Antibody substitutions at a charged and hydrophobic site on a PTS IIB protein

This site on the IIB component of a phosphotransferase system (PTS) from the Terrabacteria group poses a mixed chemical problem. Basic and acidic side chains lie beside exposed hydrophobic groups, so an antibody Fv that covers the nonpolar surface also displaces water from charges.

Target sequence: MNILLICNAGMSTGIMRLRLEDELKRRGIEGSVNAVPLVELDDYIESAEVFLLGPQIRFAKDDVAAKAGNKLTMVIAPQDFGAMNAKKVMDDIIGNGVNV

Starting Fv: VH: QVQLVQSGAEVKKPGSSVKVSCKASGGTSYNEEISWVRQAPGQGLEYLGYIDFLNLSPRYNQKFKGRVTITADKSTSTAYMELSSLRSEDTAVYYCARSGVVLLGGGILGYWGQGTMVTVSS VL: DVVMTQSPLSLPVTLGQPASISCRSSQSVVEIEGIVLLYWFQQRPGQSPRRLIYKASSRASGVPDRFSGSGSGTDFTLKISRVEAEDVGVYYCMQETVDQYTFGQGTKLEIK

Computed backbone of the complex, before any changes:
Amino acid sequence: MNILLICNAGMSTGIMRLRLEDELKRRGIEGSVNAVPLVELDDYIESAEVFLLGPQIRFAKDDVAAKAGNKLTMVIAPQDFGAMNAKKVMDDIIGNGVNV
Amino acid sequence: QVQLVQSGAEVKKPGSSVKVSCKASGGTSYNEEISWVRQAPGQGLEYLGYIDFLNLSPRYNQKFKGRVTITADKSTSTAYMELSSLRSEDTAVYYCARSGVVLLGGGILGYWGQGTMVTVSS
Amino acid sequence: DVVMTQSPLSLPVTLGQPASISCRSSQSVVEIEGIVLLYWFQQRPGQSPRRLIYKASSRASGVPDRFSGSGSGTDFTLKISRVEAEDVGVYYCMQETVDQYTFGQGTKLEIK
Repeated sequence: MNILLICNAGMSTGIMRLRLEDELKRRGIEGSVNAVPLVELDDYIESAEVFLLGPQIRFAKDDVAAKAGNKLTMVIAPQDFGAMNAKKVMDDIIGNGVNV
Repeated sequence: QVQLVQSGAEVKKPGSSVKVSCKASGGTSYNEEISWVRQAPGQGLEYLGYIDFLNLSPRYNQKFKGRVTITADKSTSTAYMELSSLRSEDTAVYYCARSGVVLLGGGILGYWGQGTMVTVSS
Repeated sequence: DVVMTQSPLSLPVTLGQPASISCRSSQSVVEIEGIVLLYWFQQRPGQSPRRLIYKASSRASGVPDRFSGSGSGTDFTLKISRVEAEDVGVYYCMQETVDQYTFGQGTKLEIK
């Protein structure tokens, strides 16, 4: 599972990326997590399988989804991002039909 | 083509609750976010909150803390807004709205439902 | 809390003449990667609101080119180069933050 975290850069984005990677390892799911700003999205569209938007760029959800095609595009809820709740985020990904 | 169809007008007594529905139809596989906005007679627009169908985690305008509950049923593509402890000043048209596909924020509140009149009177 | 203040609140205009609506934010409007999260909506009498402008200056699909938006920071303007009868209605600016939409109080455009 290759996750692309799209977020306005900062310390919180780096922490969330690491926690999502830890959650993949904890669940035995092969893959990686990359974090990029919205302007770099096009460079990762082909390799990414799941597109996660940080709450700050929620306005771009439909644009990202249109580029992602049938791949899951999801906005992280502000409370989940604020709490760095990678467990909840991963549960939502799996619950929306991404195979493990 | 996205369409948002809301439930019909309601007349309520003070202290009761109202639940307004908003069904999205004609949509795509894109992520859906439904926002709720109200407009009292002769007044401006006031944001209530939103829900995303993928995370089902609602967010609320703090002005309505404890009185607004927003939920969604993914299987029917329907969002709900419930307002409790109704007062006469809650008399308004309640709209749902969602994003459309446009460049970089152009989709925000791009599609609006027809509105639901809620009248609170003694 | 952010406050969006529009002026004027009532705008009578002669057909074919320009109109200008001001929107001021109490704090700098959110900008992410050069994208200013400032919007304009039109509400014709008896209708649901319609999005006119996004990113402060970009017209939404189907919006005539006589509508233009401008501004940055705290001060924004919606202009109509030549007012037509169908432009009657109330105009709202709106700012998006992480999880809130804050509307201005509205400007009622009327033909005099």

All structures and binding effects described here are predicted by computation, not measured. Numbering is sequential along each chain. Antibody residues are marked heavy or light, and the others belong to the target. Each variant is made from, and compared with, the incumbent, the best design so far.

1. What does heavy Asn55→Gln do in CDR-H2? It scores below the incumbent. The asparagine hydrogen-bonds to the backbone of target Val75, while its own backbone bonds to Lys88. With glutamine the complex cannot be modelled reliably, perhaps because the extra methylene carries the amide past its partner.

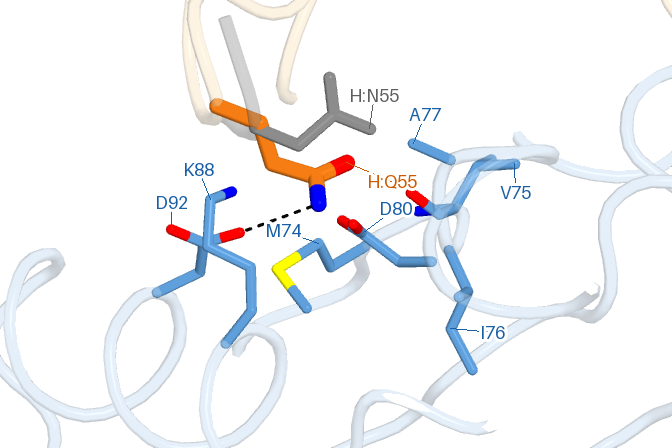
Heavy Asn55→Gln near target Val75 and Lys88, with the old side chain gray, the new one orange and target residues blue. Here and below, any dashes link polar atoms that lie close in one sampled model; the text follows the consensus of the predictions, so the two can differ.

2. How does light Ile32→Val fare in CDR-L1? This variant scores above the incumbent and replaces it. Isoleucine touches target Asn8 and Phe59, whereas valine keeps only Phe59, and heavy Asn31 loses its contact with Thr73. The smaller group may fit more easily beside the ring, but the contacts alone do not explain the gain.

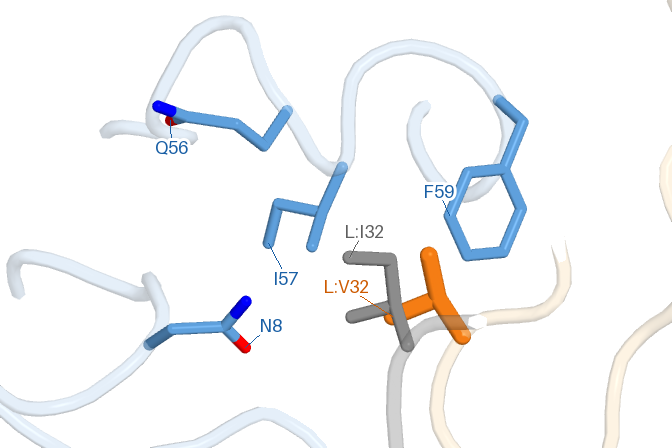
Light Ile32→Val near target Asn8 and Phe59.

3. Does heavy Val101→Lys in CDR-H3 make a difference? It scores about level with the incumbent and is not kept. Lysine could in principle pair with target Asp62, but like valine it only grazes that residue. A new contact between heavy Leu104 and Asp63 brings no evident benefit.

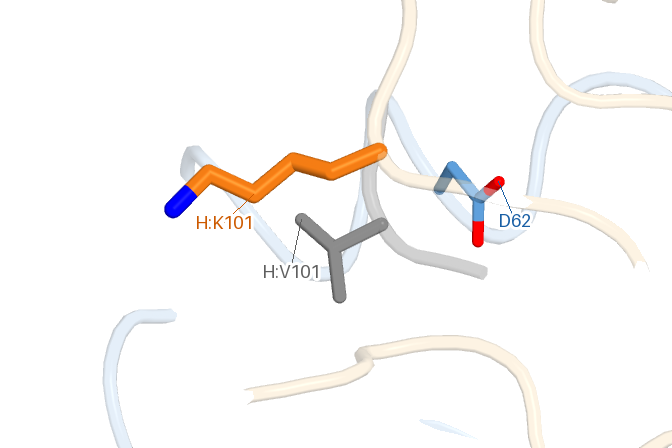
Heavy Val101→Lys beside target Asp62.

4. What about heavy Ser99→Asn + heavy Val101→Gly in the same loop? The pair scores above the incumbent, and both substitutions are carried forward. Serine has no stable target contact, while asparagine just reaches Asp62; glycine, like valine, only brushes it. These faint contacts explain little. The loop may settle more comfortably, but neither substitution can be credited alone.

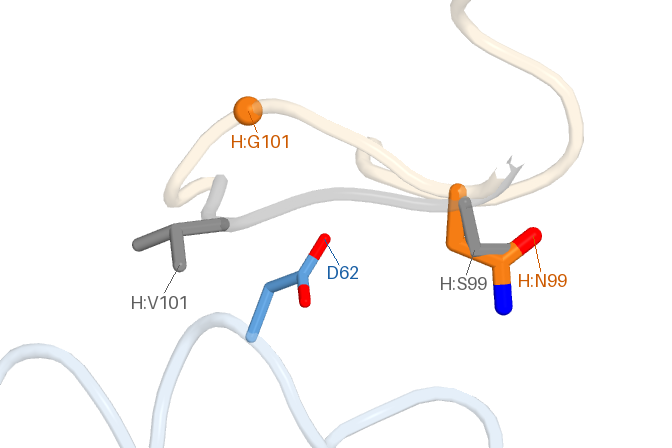
Heavy Ser99→Asn + heavy Val101→Gly near target Asp62, with the two binders superimposed.

5. What follows from heavy Asn31→Tyr + heavy Glu33→Trp in CDR-H1? The variant scores far below the incumbent. Beforehand, the asparagine's backbone bonds to target Lys61, and the glutamate lies against Arg58 in a salt bridge. Afterwards, no dependable binding arrangement emerges. Lost charge pairing and crowding by two aromatic rings are both plausible causes.

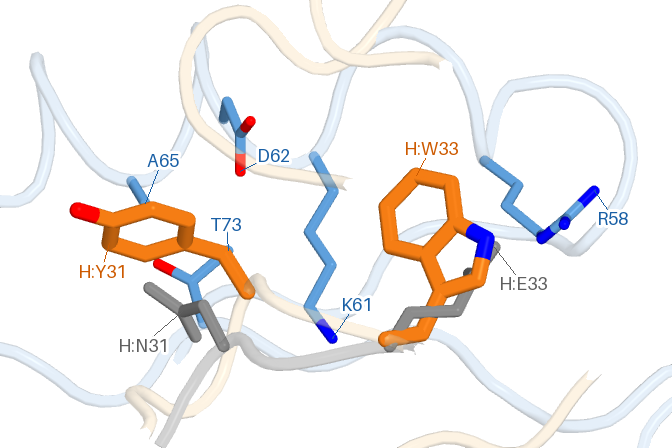
Heavy Asn31→Tyr + heavy Glu33→Trp, overlaid on the earlier pose near target Arg58 and Lys61.

6. Where does light Tyr101→Asp in CDR-L3 land? It scores far above the incumbent and takes its place. Tyrosine hydrogen-bonds to target Arg58, which aspartate hardly touches. Elsewhere, heavy Asn99 now packs against and bonds to Asp62, heavy Asn55 meets Ala77, and heavy Ile108 leaves Phe59. The gain may come from negative charge near the arginine, or from room for the other loops to settle.

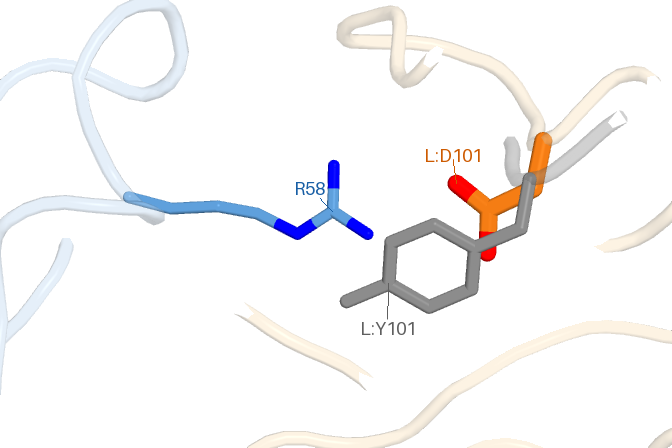
Light Tyr101→Asp beside target Arg58.

7. What happens when heavy Gly107→Ser adds a side chain to CDR-H3? The result scores below the incumbent. Glycine's main-chain hydrogen bond to the backbone of target Phe59 gives way to serine bonding and packing with Asp62. Heavy Asn99 and Gly101 each lose a contact with Asp62, although the loop gains backbone bonds to Asp63. Serine seems to displace a more favorable arrangement.

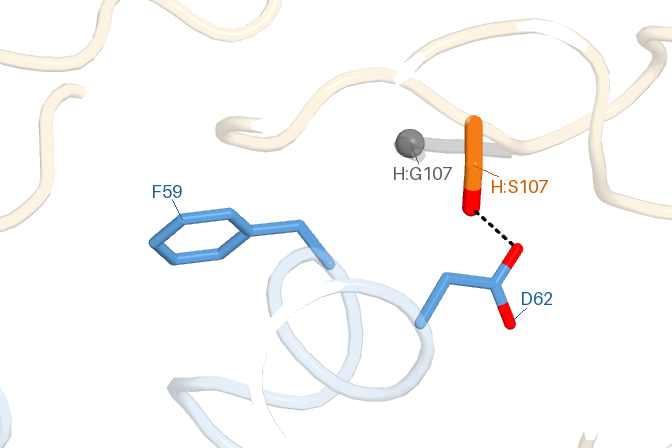
Heavy Gly107→Ser near target Phe59 and Asp62.

8. How does light Glu96→Gln in CDR-L3 compare? It scores below the incumbent. Glutamine still rests against target Arg58 but cannot form glutamate's salt bridge. Heavy Asn99 also loses Asp62 as CDR-H3 makes new backbone bonds. Since the two side chains are similar in size, the missing charge is the likely cause.

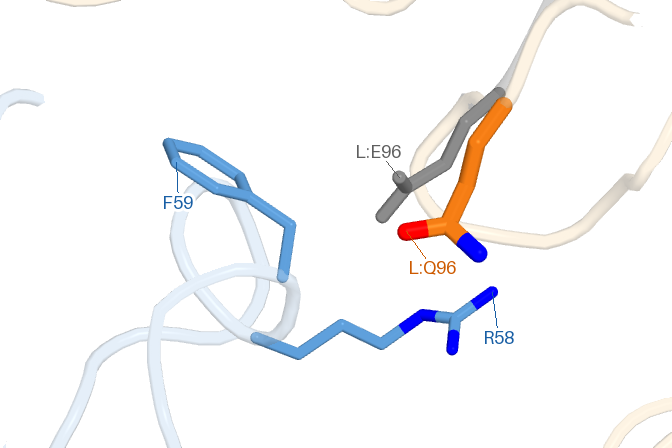
Light Glu96→Gln near target Arg58 and Phe59.

9. What is the effect of heavy Gly100→Ser in CDR-H3? This variant scores below the incumbent. Glycine scarcely meets target Asp62, while serine bonds to it through both backbone and hydroxyl. The loop also gains contacts with Asp63, Ala65 and Ala66, but light Thr97 loses its backbone bond to Arg58. That loss, or strain in the loop, may outweigh the additions.

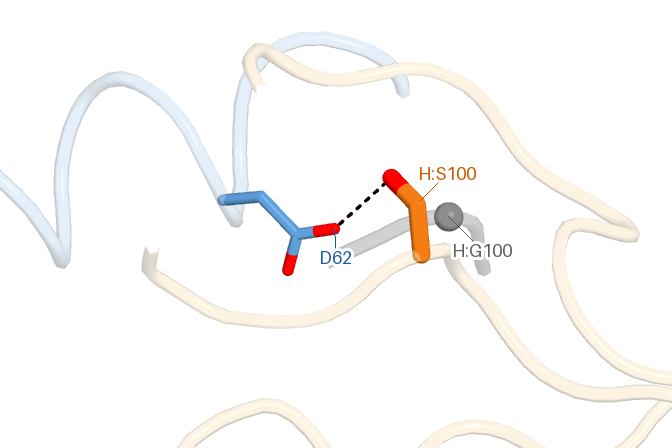
Heavy Gly100→Ser beside target Asp62.

10. Does the extra length of heavy Asp52→Glu matter in CDR-H2? The two designs score about alike, and the incumbent stays. Either acid forms a salt bridge with target Lys61, which may be what counts here. Glutamate also touches Val75, while heavy Asn99 stops packing against Asp62.

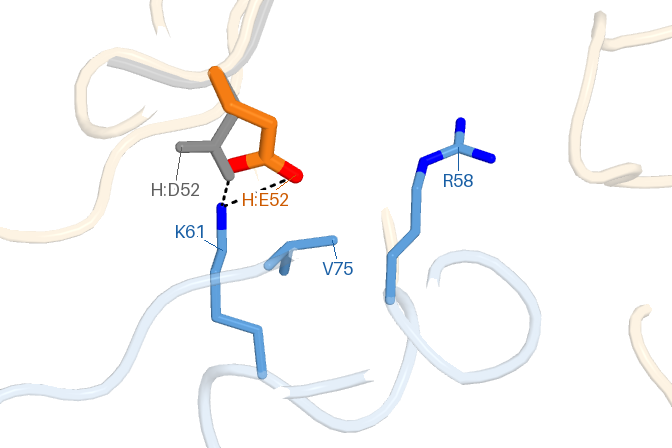
Heavy Asp52→Glu near target Lys61 and Val75.

11. What comes of heavy Leu54→Gly in CDR-H2? It scores roughly even with the incumbent and is not adopted. Leucine's packing against target Met74 and Asn96 disappears, as does that of heavy Asn31 against Lys61, but the backbone bond to Asn96 survives. The leucine side chain apparently contributes little on balance.

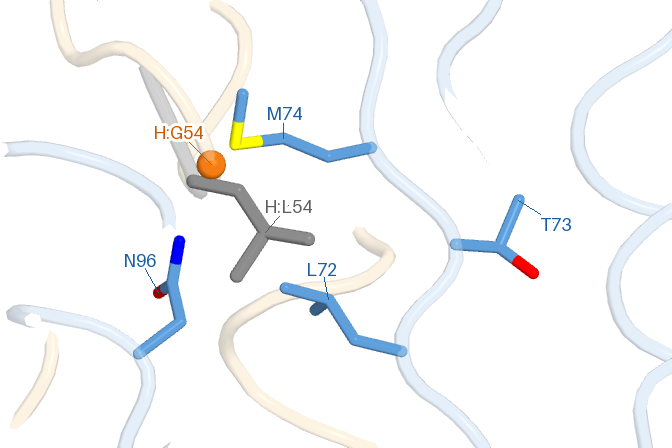
Heavy Leu54→Gly near target Met74 and Asn96.

12. And heavy Tyr30→His in CDR-H1? The result is essentially unchanged, so tyrosine stays. It only skims target Gly69, and histidine makes no lasting contact, which suggests a peripheral position.

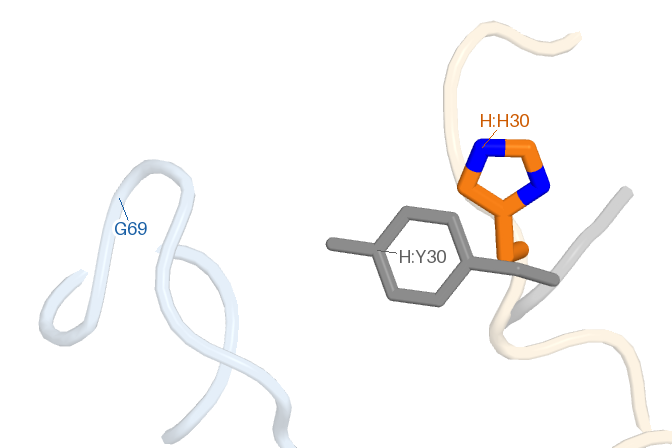
Heavy Tyr30→His near target Gly69.

13. How does CDR-H2 respond to heavy Asn55→Ile + heavy Ser57→Ile? The pair scores far below the incumbent. The asparagine bonds to target Val75 and Lys88 and rests on Ala77, and the serine also bonds to Lys88. With isoleucines, the antibody's placement becomes uncertain. Their branched side chains cannot hydrogen-bond, which probably matters, though the two effects cannot be separated.

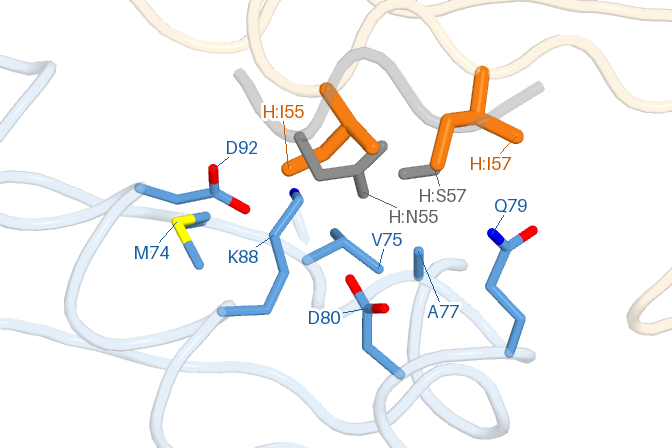
Heavy Asn55→Ile + heavy Ser57→Ile near target Val75, Ala77 and Lys88.

14. What does light Glu33→Asp change in CDR-L1? It scores on a par with the incumbent, which is retained. Glutamate lies along target Pro37, Leu38 and Val39 and hydrogen-bonds to the backbone of the last two. Aspartate keeps only the packing against Val39, and heavy Gly107 loses its bond to Phe59. Those particular bonds therefore appear dispensable.

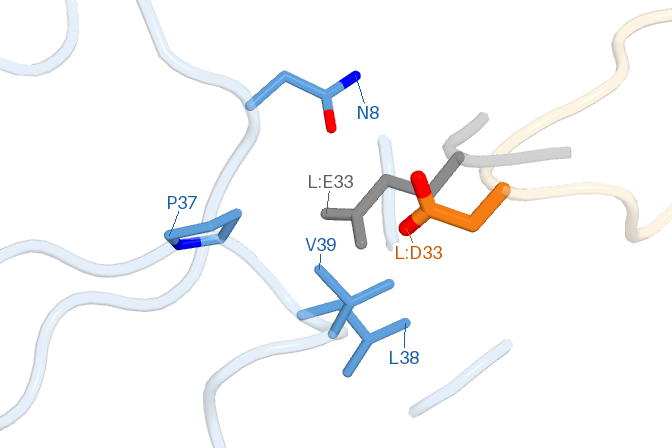
Light Glu33→Asp near target Pro37, Leu38 and Val39.

15. What if the substitution is light Glu33→Leu? This one scores far below the incumbent. Leucine touches target Asn8 and Leu38 without glutamate's hydrogen bonds, while heavy Asn99 loses Asp62 and heavy Asn31 stops packing against Lys61. Aspartate also lacks glutamate's bonds yet is tolerated, so the loss of charge or polarity is the likelier explanation.

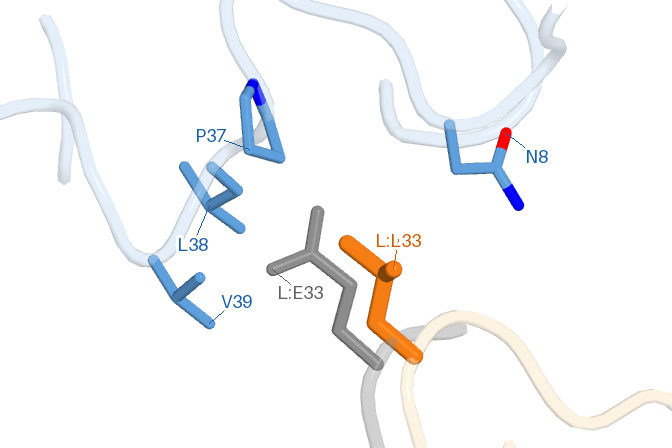
Light Glu33→Leu near target Asn8 and Leu38.

16. How does the charge reversal heavy Glu33→Lys play out in CDR-H1? It scores far below the incumbent. Glutamate packs against target Arg58 and forms a salt bridge with it, whereas the lysine variant yields no trustworthy model of the complex. Repulsion between two positive side chains is the natural inference.

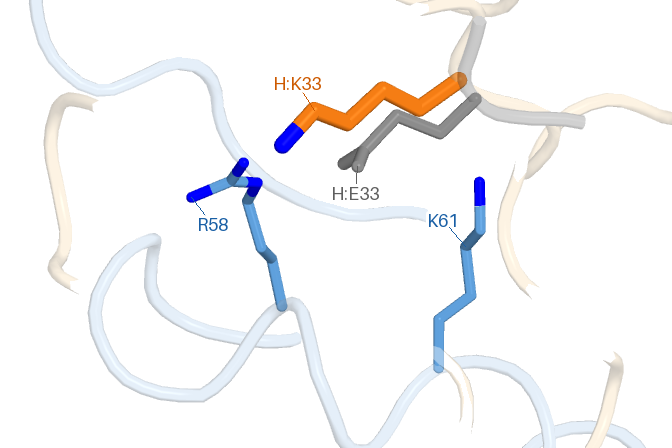
Heavy Glu33→Lys, overlaid on the earlier pose near target Arg58 and Lys61.

17. What do heavy Asn99→Arg + light Ile35→Tyr do together? They score about the same as the incumbent, and neither is kept. In CDR-H3, arginine turns a hydrogen bond with target Asp62 into a salt bridge and touches Lys61, but brings its charge close to Arg58. In CDR-L1, tyrosine keeps the Phe59 contact, adds Ala60 and bonds to Asp63. Repulsion and lost packing elsewhere in the heavy chain may cancel these gains.

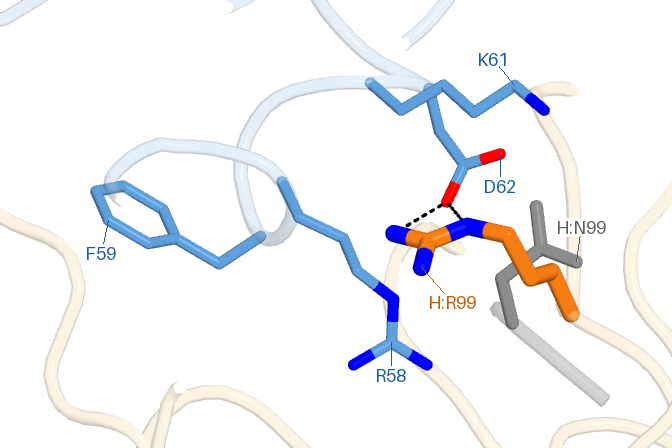
Heavy Asn99→Arg near target Arg58, Lys61 and Asp62.

18. Where do heavy Ser29→Phe + light Glu96→Asp leave the design? The variant scores far below the incumbent. Neither residue at heavy 29, in CDR-H1, steadily contacts the target. Light Asp96 keeps the salt bridge to Arg58 but loses glutamate's packing, and CDR-H3 trades contacts with Asp62 for others with Asp63 and Phe59. The shorter acid may shift the interface, though an indirect effect of phenylalanine cannot be excluded.

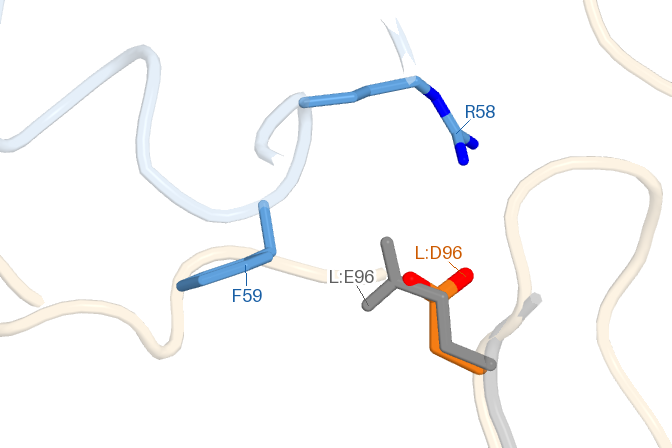
Light Glu96→Asp near target Arg58 and Phe59.

The best design overall is variant 6, which carries heavy Ser99→Asn + heavy Val101→Gly + light Ile32→Val + light Tyr101→Asp. It scores far above the start, and its interface is predicted with confidence.

Final Fv: VH: QVQLVQSGAEVKKPGSSVKVSCKASGGTSYNEEISWVRQAPGQGLEYLGYIDFLNLSPRYNQKFKGRVTITADKSTSTAYMELSSLRSEDTAVYYCARNGGVLLGGGILGYWGQGTMVTVSS VL: DVVMTQSPLSLPVTLGQPASISCRSSQSVVEVEGIVLLYWFQQRPGQSPRRLIYKASSRASGVPDRFSGSGSGTDFTLKISRVEAEDVGVYYCMQETVDQDTFGQGTKLEIK

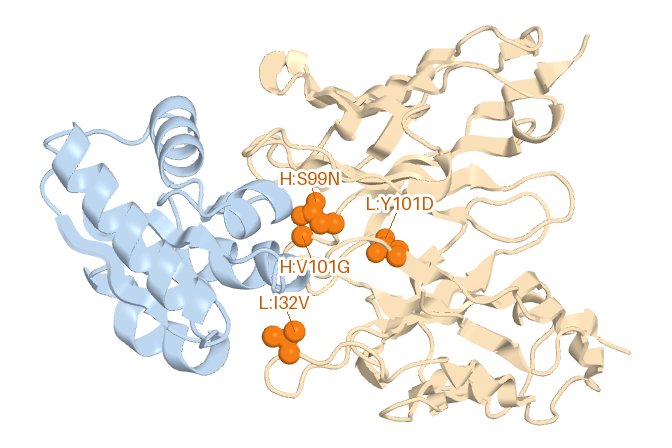
The whole final complex, with the target pale blue, the binder pale orange and side chains that differ from the start as orange spheres.

The predictions favor, above all, acids around target Arg58: glutamates at heavy 33 and light 96 for salt bridges and packing, with aspartate nearby at light 101. Either acid serves at heavy 52, facing Lys61, and at light 33, beside Val39. Target Phe59 sits against light Val32, Ile35 and Leu37, with valine preferred to isoleucine at light 32. Small polar side chains, heavy Asn55 and Ser57, suit the patch at Val75 and Lys88, while heavy Asn99 and the backbone of heavy Gly101 engage Asp62.

The predictions disfavor neutralizing or reversing the charges facing Arg58, placing leucine at light 33, lengthening heavy Asn55, or making heavy 55 and 57 both hydrophobic. They also prefer glycine to serine at heavy 100 and 107, where an added hydrogen bond to Asp62 comes with weaker predicted binding.